Q: The target is the flagellar protein FlbD from the PVC group, possibly just one domain of it: MIKVTDLHGVEYSLNAEQIEKVEQNPDTQIMLLNGHRYYVRESIDDIMARVIQYRAACNAARFVSAVEEQKE
The starting binder is an antibody Fv: VH: EVQLVESGGGLVQPGGSLKLSCAASGFTFSPAWIHWVRQASGKGLEWVGRIKSKHNNYATAYAASMRGRLTISRDDSKNTAFLQMNSLKSDDTAMYYCVISERSTDIQWGQGTLVTVSS VL: DIVMTQSPLSLSVTPGEPASISCRSSQSLDLDDDYSGLEWYLQKPGQSPQPLIYLASFLKSGVPDRFSGSGSGTDFTLKIIRVEAEDAGTYYCMQSKDDPYTFGQGTRLEIK

Co-folded model of the target and the binder:
């Protein structure tokens, strides 16, 4: 999940795993795989950074869990 | 403070060319879309074209009446957009406005520059 | 091209009274998520147009809240609750959904 802000200023979370396309129009538009489109206040670069951080955190958590299961 | 200053207008004969400039300051230029809008004296507003940002590969669009005679370009290092007009006709006489938008909330209009096409 | 039609083309209003301007489009201006690609501008005599409303109903910062926009699909309305002398000028709607962007023909608002 990544946090985003709608054009009214209301924060909410989107499923980053379902993002198909992010484009400027002229506000940032996020299109999900189900065809739903969301306009957000964040820039494209902000959204890209949040998606990268989300995926990095997910991968780190999987590795840590596997290592901890095997210690002691 | 945001400022948009158009320049390059003036008197030109039919068939001539002009290059208009739009210099911007006081905001982040590179993510903005740049539009040109014109208004003949005593008439309404007419959109003539737009250039998008780097995120959109600088894609351009033009009004059908202007296609083939206009080229919109930009130089993000100078915060400046350009409107090259060729094969000018007398009905191209108008005030030409630069309009900049980064988001729906960040729309700004310049003061305009007058183009007069007269034989 | 999407045709934008305003009505009335001219309006004369007594100070303090309401005003209403209609804008119709030849095609739906609906965007996903209940937004419409419609803007309202005011052009005062001798000035460049100034933005009033974006996305059909969002007030531009610094615009008095006596202005409001409404509508969706093909029918949009700009309303002024109580008109003031400074509101005089020509009002334009513009669609920003599809290229080419197109304006309505304008509505001249005069204050009696």
């Amino acid at each position: 999940m990544i946090k985003v802000t709608d054009l009214h200023g209301v924060e909410y979370s989107l499923n980053a795993e379902q993002i198909e396309k992010v484009e400027q129009n002229p506000d940032t538009q996020i299109m999900l795989l189900n065809g739903h489109r969301y306009y957000v206040r964040e820039s494209i670069d902000d959204i890209m950074a949040r998606v990268i951080q989300y995926r990095a955190a997910c991968n780190a958590a999987r590795f840590v869990s596997a290592v901890e299961e095997q210690k002691e | 403070e945001v400022q948009l200053v158009e320049s390059g207008g003036g008197l030109v004969q039919p068939g001539g060319s002009l290059k208009l400039s739009c210099a911007a300051s006081g905001f982040t230029f590179s993510p903005a879309w740049i539009h040109w809008v014109r208004q003949a004296s005593g008439k309404g507003l007419e959109w003539v074209g737009r250039i998008k940002s780097k995120h959109n590969n600088y894609a351009t669009a033009y009004a059908a009446s202007m296609r083939g005679r206009l080229t919109i370009s930009r130089d993000d290092s100078k915060n400046t957009a350009f409107l090259q007009m060729n094969s000018l006709k007398s009905d191209d006489t108008a005030m030409y406005y630069c309009v900049i938008s980064e988001r729906s909330t960040d729309i700004q209009w310049g003061q305009g520059t007058l183009v007069t096409v007269s034989s | 091209d999407i045709v934008m039609t305003q009505s009335p083309l001219s309006l004369s209003v007594t100070p303090g009274e309401p005003a209403s301007i209609s804008c119709r489009s030849s095609q739906s201006l609906d965007l996903d998520d209940d937004y419409s690609g419609l803007e309202w501008y005011l052009q005062k005599p001798g000035q460049s147009p100034q933005p009033l409303i974006y996305l059909a109903s969002f007030l531009k910062s610094g615009v008095p809240d006596r202005f409001s926009g409404s509508g969706s699909g093909t029918d949009f309305t700009l309303k002024i609750i109580r008109v003031e002398a400074e509101d005089a000028g020509t009002y334009y709607c513009m669609q920003s959904k599809d290229d080419p962007y197109t304006f309505g023909q304008g509505t001249r608002l005069e204050i009696k």
Where do they meet?

A: Every structure and binding effect here is computed, not measured. Numbering runs sequentially along each chain; H: and L: mark the binder's heavy and light chains, and unprefixed residues are the target's. The heavy chain sits against Gln24 through Asp27, where a strand becomes a loop, and helical Ile44. The light chain covers the strand from Arg37 to Tyr39 and loop residues Leu7 and His8.

Q: Can H:Trp33 to Tyr, H:Glu102 to Met and L:Asp33 to Lys be regarded as beneficial for predicted binding?

A: No, they are detrimental. Originally H:Trp33 rests on Gln24, Asn25 and Pro26, while H:Glu102 and L:Asp33 hydrogen-bond to Gln24 and Tyr38 respectively. The candidate has no reliable pose, so no single substitution can be blamed.

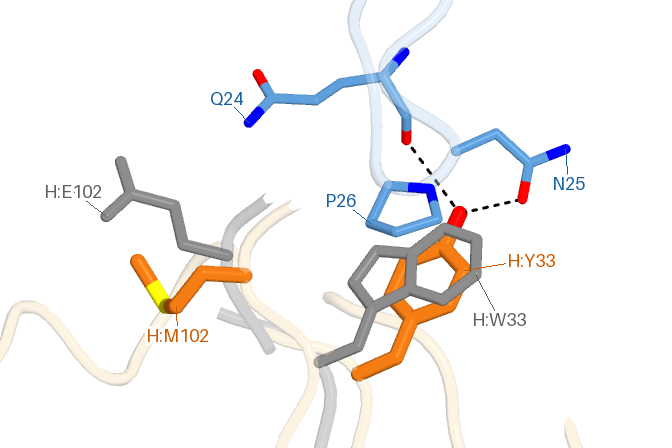
H:Trp33 to Tyr and H:Glu102 to Met near Gln24, Asn25 and Pro26, with old side chains gray, new ones orange and target residues blue. In every panel, a dashed line is a polar contact in that particular model; the text counts only contacts that most of the models share.

Q: With H:His55 to Lys, is the binder predicted to become less sticky?

A: Yes, less sticky. This CDR-H2 histidine lies against Ile44, and with lysine the placement becomes uncertain. A flexible, charged chain may suit that hydrophobic neighbor less than a ring does.

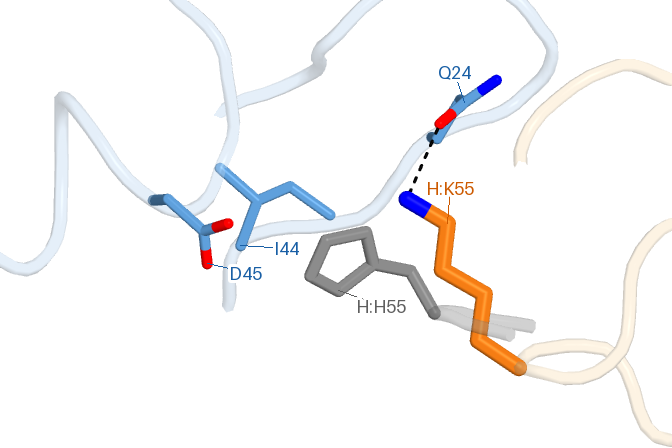
H:His55 to Lys, with Gln24, Ile44 and Asp45.

Q: Up, down or flat: how do H:Arg103 to Trp, L:Tyr35 to Phe and L:Phe58 to Trp affect predicted binding?

A: Far down. H:Arg103 only grazes Asp27 and Arg41, but L:Tyr35 packs against Leu7 and Tyr39, and L:Phe58 against Leu7 and His8. No convincing complex emerges to show which change hurts.

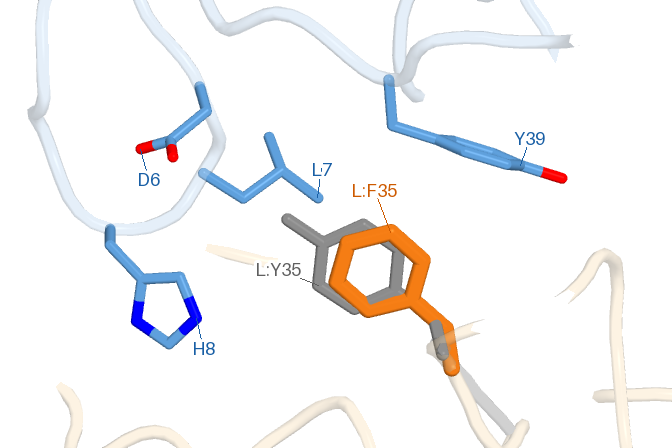
L:Tyr35 to Phe, with Asp6, Leu7, His8 and Tyr39.

Q: How does modelled binding shift, if at all, with H:Ser101 to Gln?

A: Upward. The CDR-H3 serine makes no lasting contact, whereas glutamine packs against Pro26, probably thanks to its longer reach. This candidate becomes the baseline.

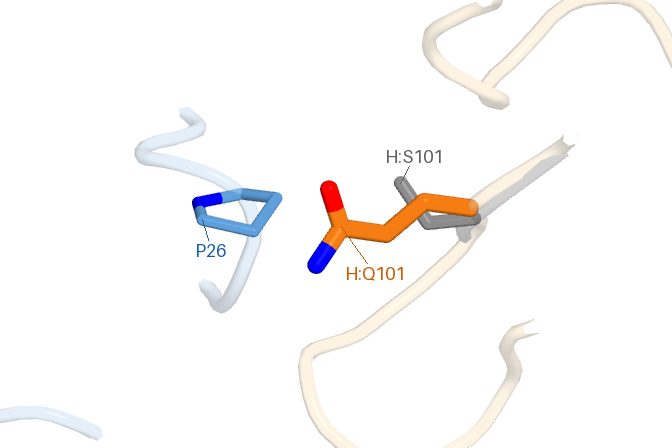
H:Ser101 to Gln beside Pro26.

Q: Is H:Gln101 to Met expected to help engagement?

A: No, it is strongly detrimental, leaving no dependable pose in place of the Pro26 contact. Methionine is similarly long, so reach alone seems insufficient. Glutamine's polar amide may matter, though its contacts don't show how.

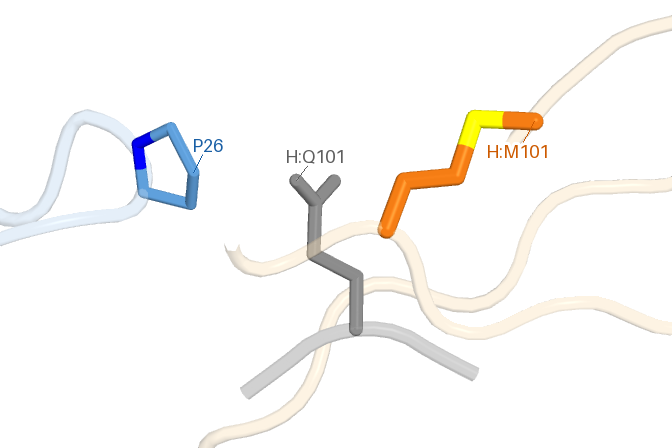
H:Gln101 to Met beside Pro26, with the variant laid onto the earlier design's pose.

Q: Do H:Glu102 to Lys, L:Asp32 to Val and L:Asp33 to Glu make the modelled binder less sticky?

A: No, stickier. In CDR-L1, L:Val32 gives up the aspartate's salt bridge to Arg37 but packs against both Arg37 and Tyr39. L:Asp33 only brushes Arg37 in the baseline; the longer glutamate lies on Tyr38 and hydrogen-bonds to Tyr39's backbone. H:Glu102's faint contacts with Gln24 and Pro26 vanish with lysine. Better coverage of the strand may explain the gain, and all three carry forward.

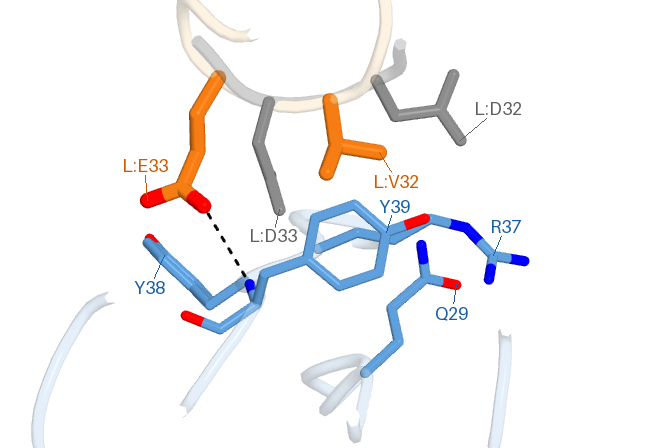
L:Asp32 to Val and L:Asp33 to Glu, with Gln29, Arg37, Tyr38 and Tyr39.

Q: Up, down or flat for predicted binding with H:Ser104 to Val, H:Thr105 to Tyr, L:Val32 to Asn and L:Lys97 to Phe?

A: Up, and the pose shifts. H:Val104 loses serine's side-chain hydrogen bond to Asp27 but keeps the backbone one, and packs against Leu7, Asp27 and Tyr39. H:Tyr105 reaches Leu7, which threonine did not. L:Asn32 moves its packing to His36 and Tyr38 and hydrogen-bonds to Arg37's backbone. Unlike the lysine, L:Phe97 engages Arg37, through packing and its own backbone.

Elsewhere, L:Leu31 pairs backbone to backbone with Arg37, H:His55 settles on Gln24 and H:Arg103 on Asp27. Hydrogen bonds from H:Pro31 and H:Ser53 to Gln24, and from L:Glu33 to Tyr39, disappear. Covering hydrophobic surface while satisfying the strand's backbone plausibly outweighs those losses. The whole set enters the baseline.

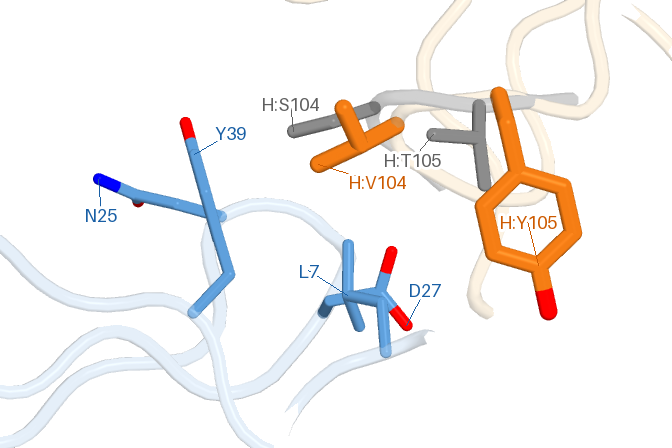
H:Ser104 to Val and H:Thr105 to Tyr, with Leu7, Asn25, Asp27 and Tyr39, the old binder laid onto the new pose.

Q: Which way does computed binding move with L:Phe58 to Leu?

A: Downward. Either residue touches His8 from CDR-L2, but with leucine, framework residue L:Tyr54 loses its packing and hydrogen bond to His8, and L:Tyr35 its bond to Tyr39's backbone. The aromatic ring may hold this neighborhood in position.

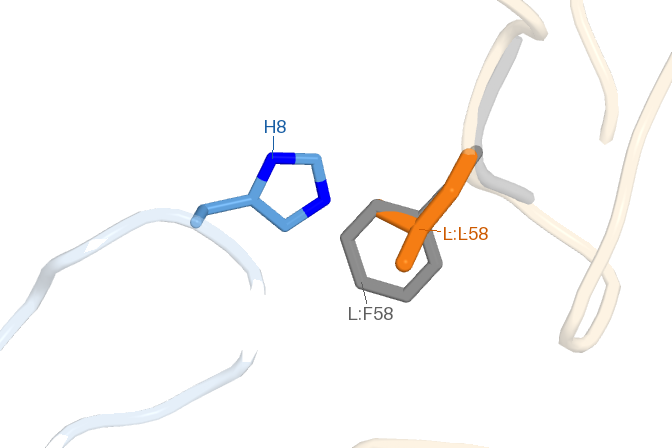
L:Phe58 to Leu beside His8.

Q: Do the predictions count L:Leu31 to Val, L:Tyr35 to His, L:Leu55 to Val and L:Phe97 to Tyr as beneficial?

A: No, they are heavily detrimental. L:Val31 preserves the Arg37 contacts, but the shorter L:His35 and L:Val55 both lose Tyr39, and L:Tyr97 only skims Arg37. L:Tyr54 also leaves His8. A new hydrogen bond from H:Asn56 to Asn25 apparently cannot offset the loosened light chain.

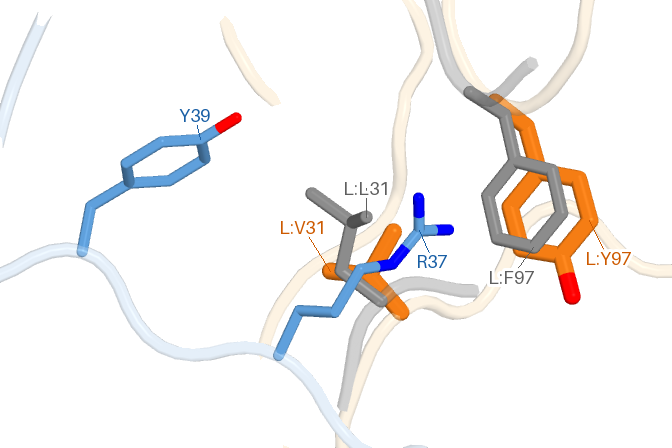
L:Leu31 to Val and L:Phe97 to Tyr, with Arg37 and Tyr39.

Q: With L:Leu31 to Pro, L:Tyr35 to Arg and L:Phe97 to Tyr, is less stickiness predicted?

A: Yes, much less. L:Pro31 and L:Tyr97 both lose Arg37; proline lacks a backbone NH, which could disrupt strand pairing. L:Arg35 trades the Tyr39 hydrogen bond for a salt bridge to Asp6. L:Asn32 and L:Asp34 now pair with Arg37's backbone, and L:Asp34 touches Tyr38, but the asparagine's earlier contacts are gone. The rearranged loop seems a poorer fit.

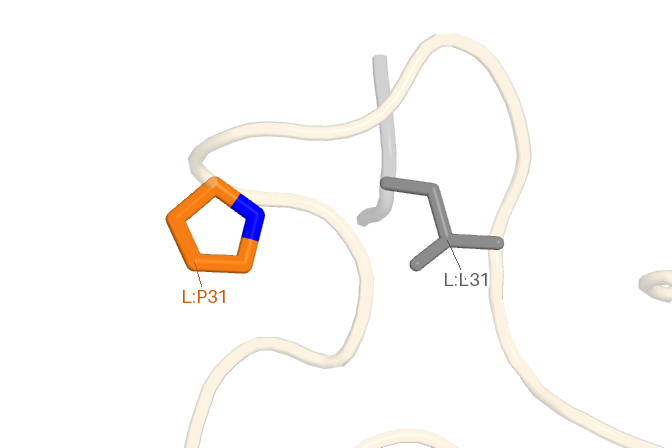
L:Leu31 to Pro, the old binder laid onto the new pose, with no target residue near enough to draw.

Q: Is computed binding up, down or flat with L:Asn32 to Arg, L:Glu33 to Arg, L:Tyr54 to Val and L:Phe97 to Leu?

A: Sharply down. L:Arg32 retains packing on His36 and Tyr38 but not the bond to Arg37's backbone. L:Arg33 drops glutamate's hydrogen bond to Tyr38, while gaining Tyr12 and a salt bridge to Asp6. L:Val54 misses His8, and L:Leu97 hardly meets Arg37. L:Leu31's backbone pairing breaks, L:Tyr35 turns from Tyr39 to Leu7, and H:Val104 loses Leu7. The added salt bridge appears to be poor compensation.

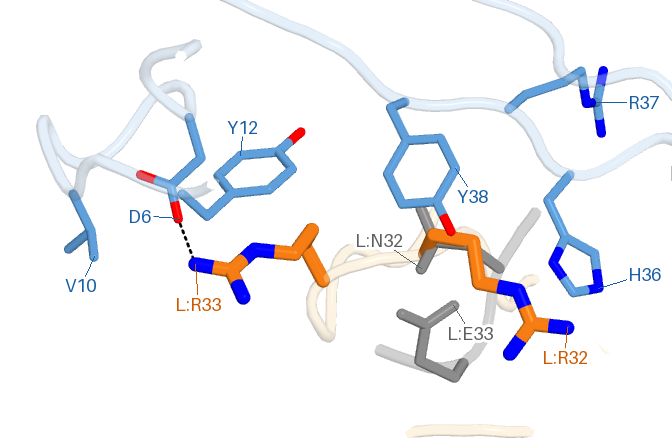
L:Asn32 to Arg and L:Glu33 to Arg, with Asp6, Tyr12, His36, Arg37 and Tyr38.

Q: How do L:Leu31 to Ile and L:Phe97 to Asp shift predicted binding?

A: Downward. Isoleucine keeps leucine's Arg37 contacts, and aspartate replaces phenylalanine's packing and backbone bond with a salt bridge to Arg37. L:Tyr35 and L:Leu55 lose Tyr39, although L:Tyr35 gains a hydrogen bond to Asp6 and L:Glu33 one to His36. A ring against the arginine may be worth more here than an opposite charge, but the substitutions aren't separated.

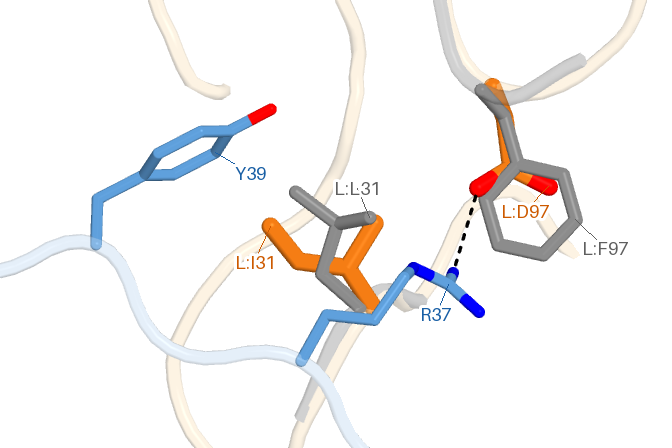
L:Leu31 to Ile and L:Phe97 to Asp, with Arg37 and Tyr39.

Q: Can H:Trp33 to Phe with L:Asp34 to Ser be considered beneficial to modelled engagement?

A: Yes. In CDR-H1, phenylalanine covers Asn25 and Pro26 as tryptophan does, and neither residue at L:34 holds steady contact with the target. The visible gain lies elsewhere, a salt bridge from L:Asp98 to Arg37, so the effect may be indirect. Both substitutions join the baseline.

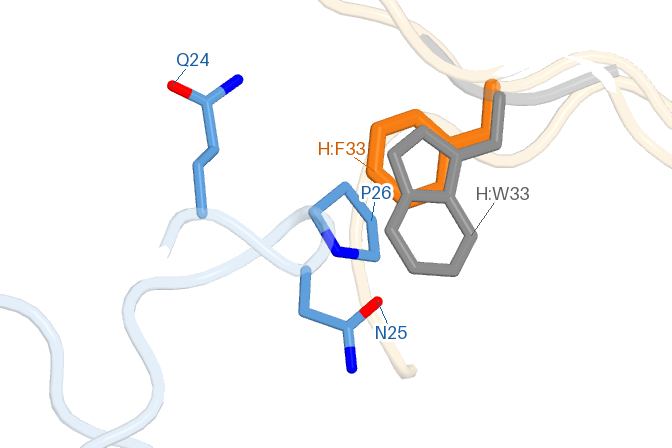
H:Trp33 to Phe, with Gln24, Asn25 and Pro26.

Q: Is L:Glu33 to Pro expected to make the binder less sticky?

A: No, about equally sticky. Glutamate packs against and hydrogen-bonds to Tyr38, whereas proline rests on His36, perhaps an even exchange. The baseline keeps glutamate.

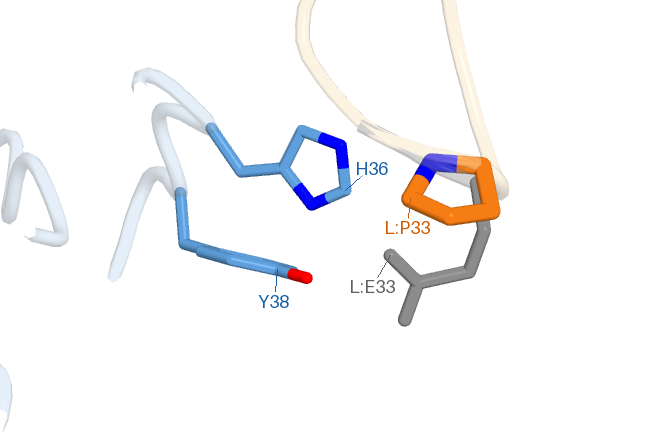
L:Glu33 to Pro, with His36 and Tyr38.

Q: Up, down or flat: what is predicted for H:Lys52 to Ser, H:Arg103 to Leu, L:Tyr54 to Phe and L:Phe58 to Leu?

A: Far down. H:Ser52 forfeits only a marginal touch on Asn25. H:Leu103 packs on Pro26 and Asp27 but cannot form arginine's salt bridge to Asp27. L:Phe54, lacking the hydroxyl, loses His8, although L:Leu58 still touches it. L:Tyr35's bond to Tyr39 and L:Asp98's salt bridge also go. L:Leu58 is unfavorable alone, and the lost polar contacts probably add to that.

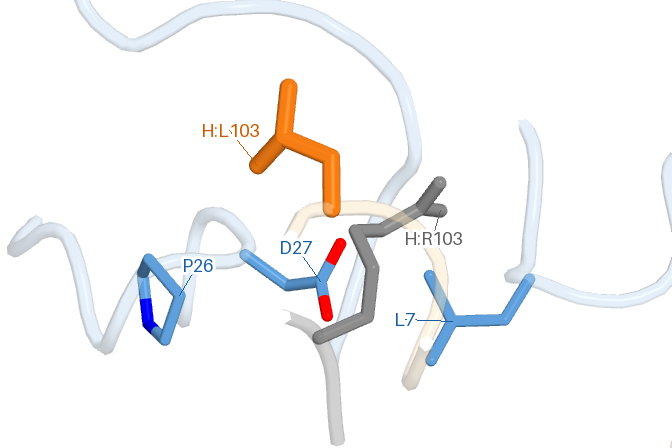
H:Arg103 to Leu, with Leu7, Pro26 and Asp27.

Q: Which design comes out best overall?

A: The baseline carrying H:Phe33, H:Gln101, H:Lys102, H:Val104, H:Tyr105, L:Asn32, L:Glu33, L:Ser34 and L:Phe97. It has a confidently modelled interface and is predicted to bind far better than the start: VH: EVQLVESGGGLVQPGGSLKLSCAASGFTFSPAFIHWVRQASGKGLEWVGRIKSKHNNYATAYAASMRGRLTISRDDSKNTAFLQMNSLKSDDTAMYYCVIQKRVYDIQWGQGTLVTVSS VL: DIVMTQSPLSLSVTPGEPASISCRSSQSLDLNESYSGLEWYLQKPGQSPQPLIYLASFLKSGVPDRFSGSGSGTDFTLKIIRVEAEDAGTYYCMQSFDDPYTFGQGTRLEIK

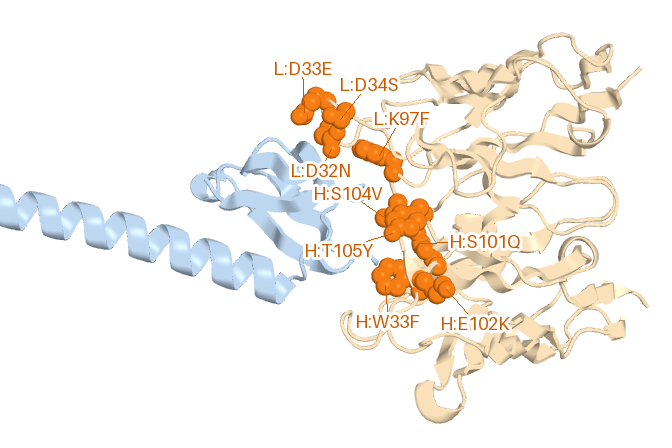
The whole final complex, with the target pale blue, the binder pale orange and side chains that differ from the start as orange spheres.

Q: What does this target want from a binder?

A: On the heavy chain, the predictions favor phenylalanine at H:33 and glutamine at H:101 against Pro26, with H:His55 and H:Asn56 at Gln24. They pair H:Arg103 with Asp27 and place hydrophobic H:Val104 and aromatic H:Tyr105 over Leu7.

On the light chain, they favor hydrogen bonds to Arg37's backbone from L:Leu31 and L:Asn32, with aromatic L:Phe97 and acidic L:Asp98 also engaging that arginine. L:Tyr35 and L:Leu55 hold Tyr39, and the rings of L:Tyr54 and L:Phe58 hold His8. L:33 accepts glutamate or proline.

They disfavor lysine at H:55, methionine at H:101 and leucine at L:58. Less certainly, because these come in combinations, they argue against proline at L:31, replacing L:Tyr35, L:Tyr54 or L:Phe97, and trading the hold on the Arg37 to Tyr39 strand for salt bridges to Asp6.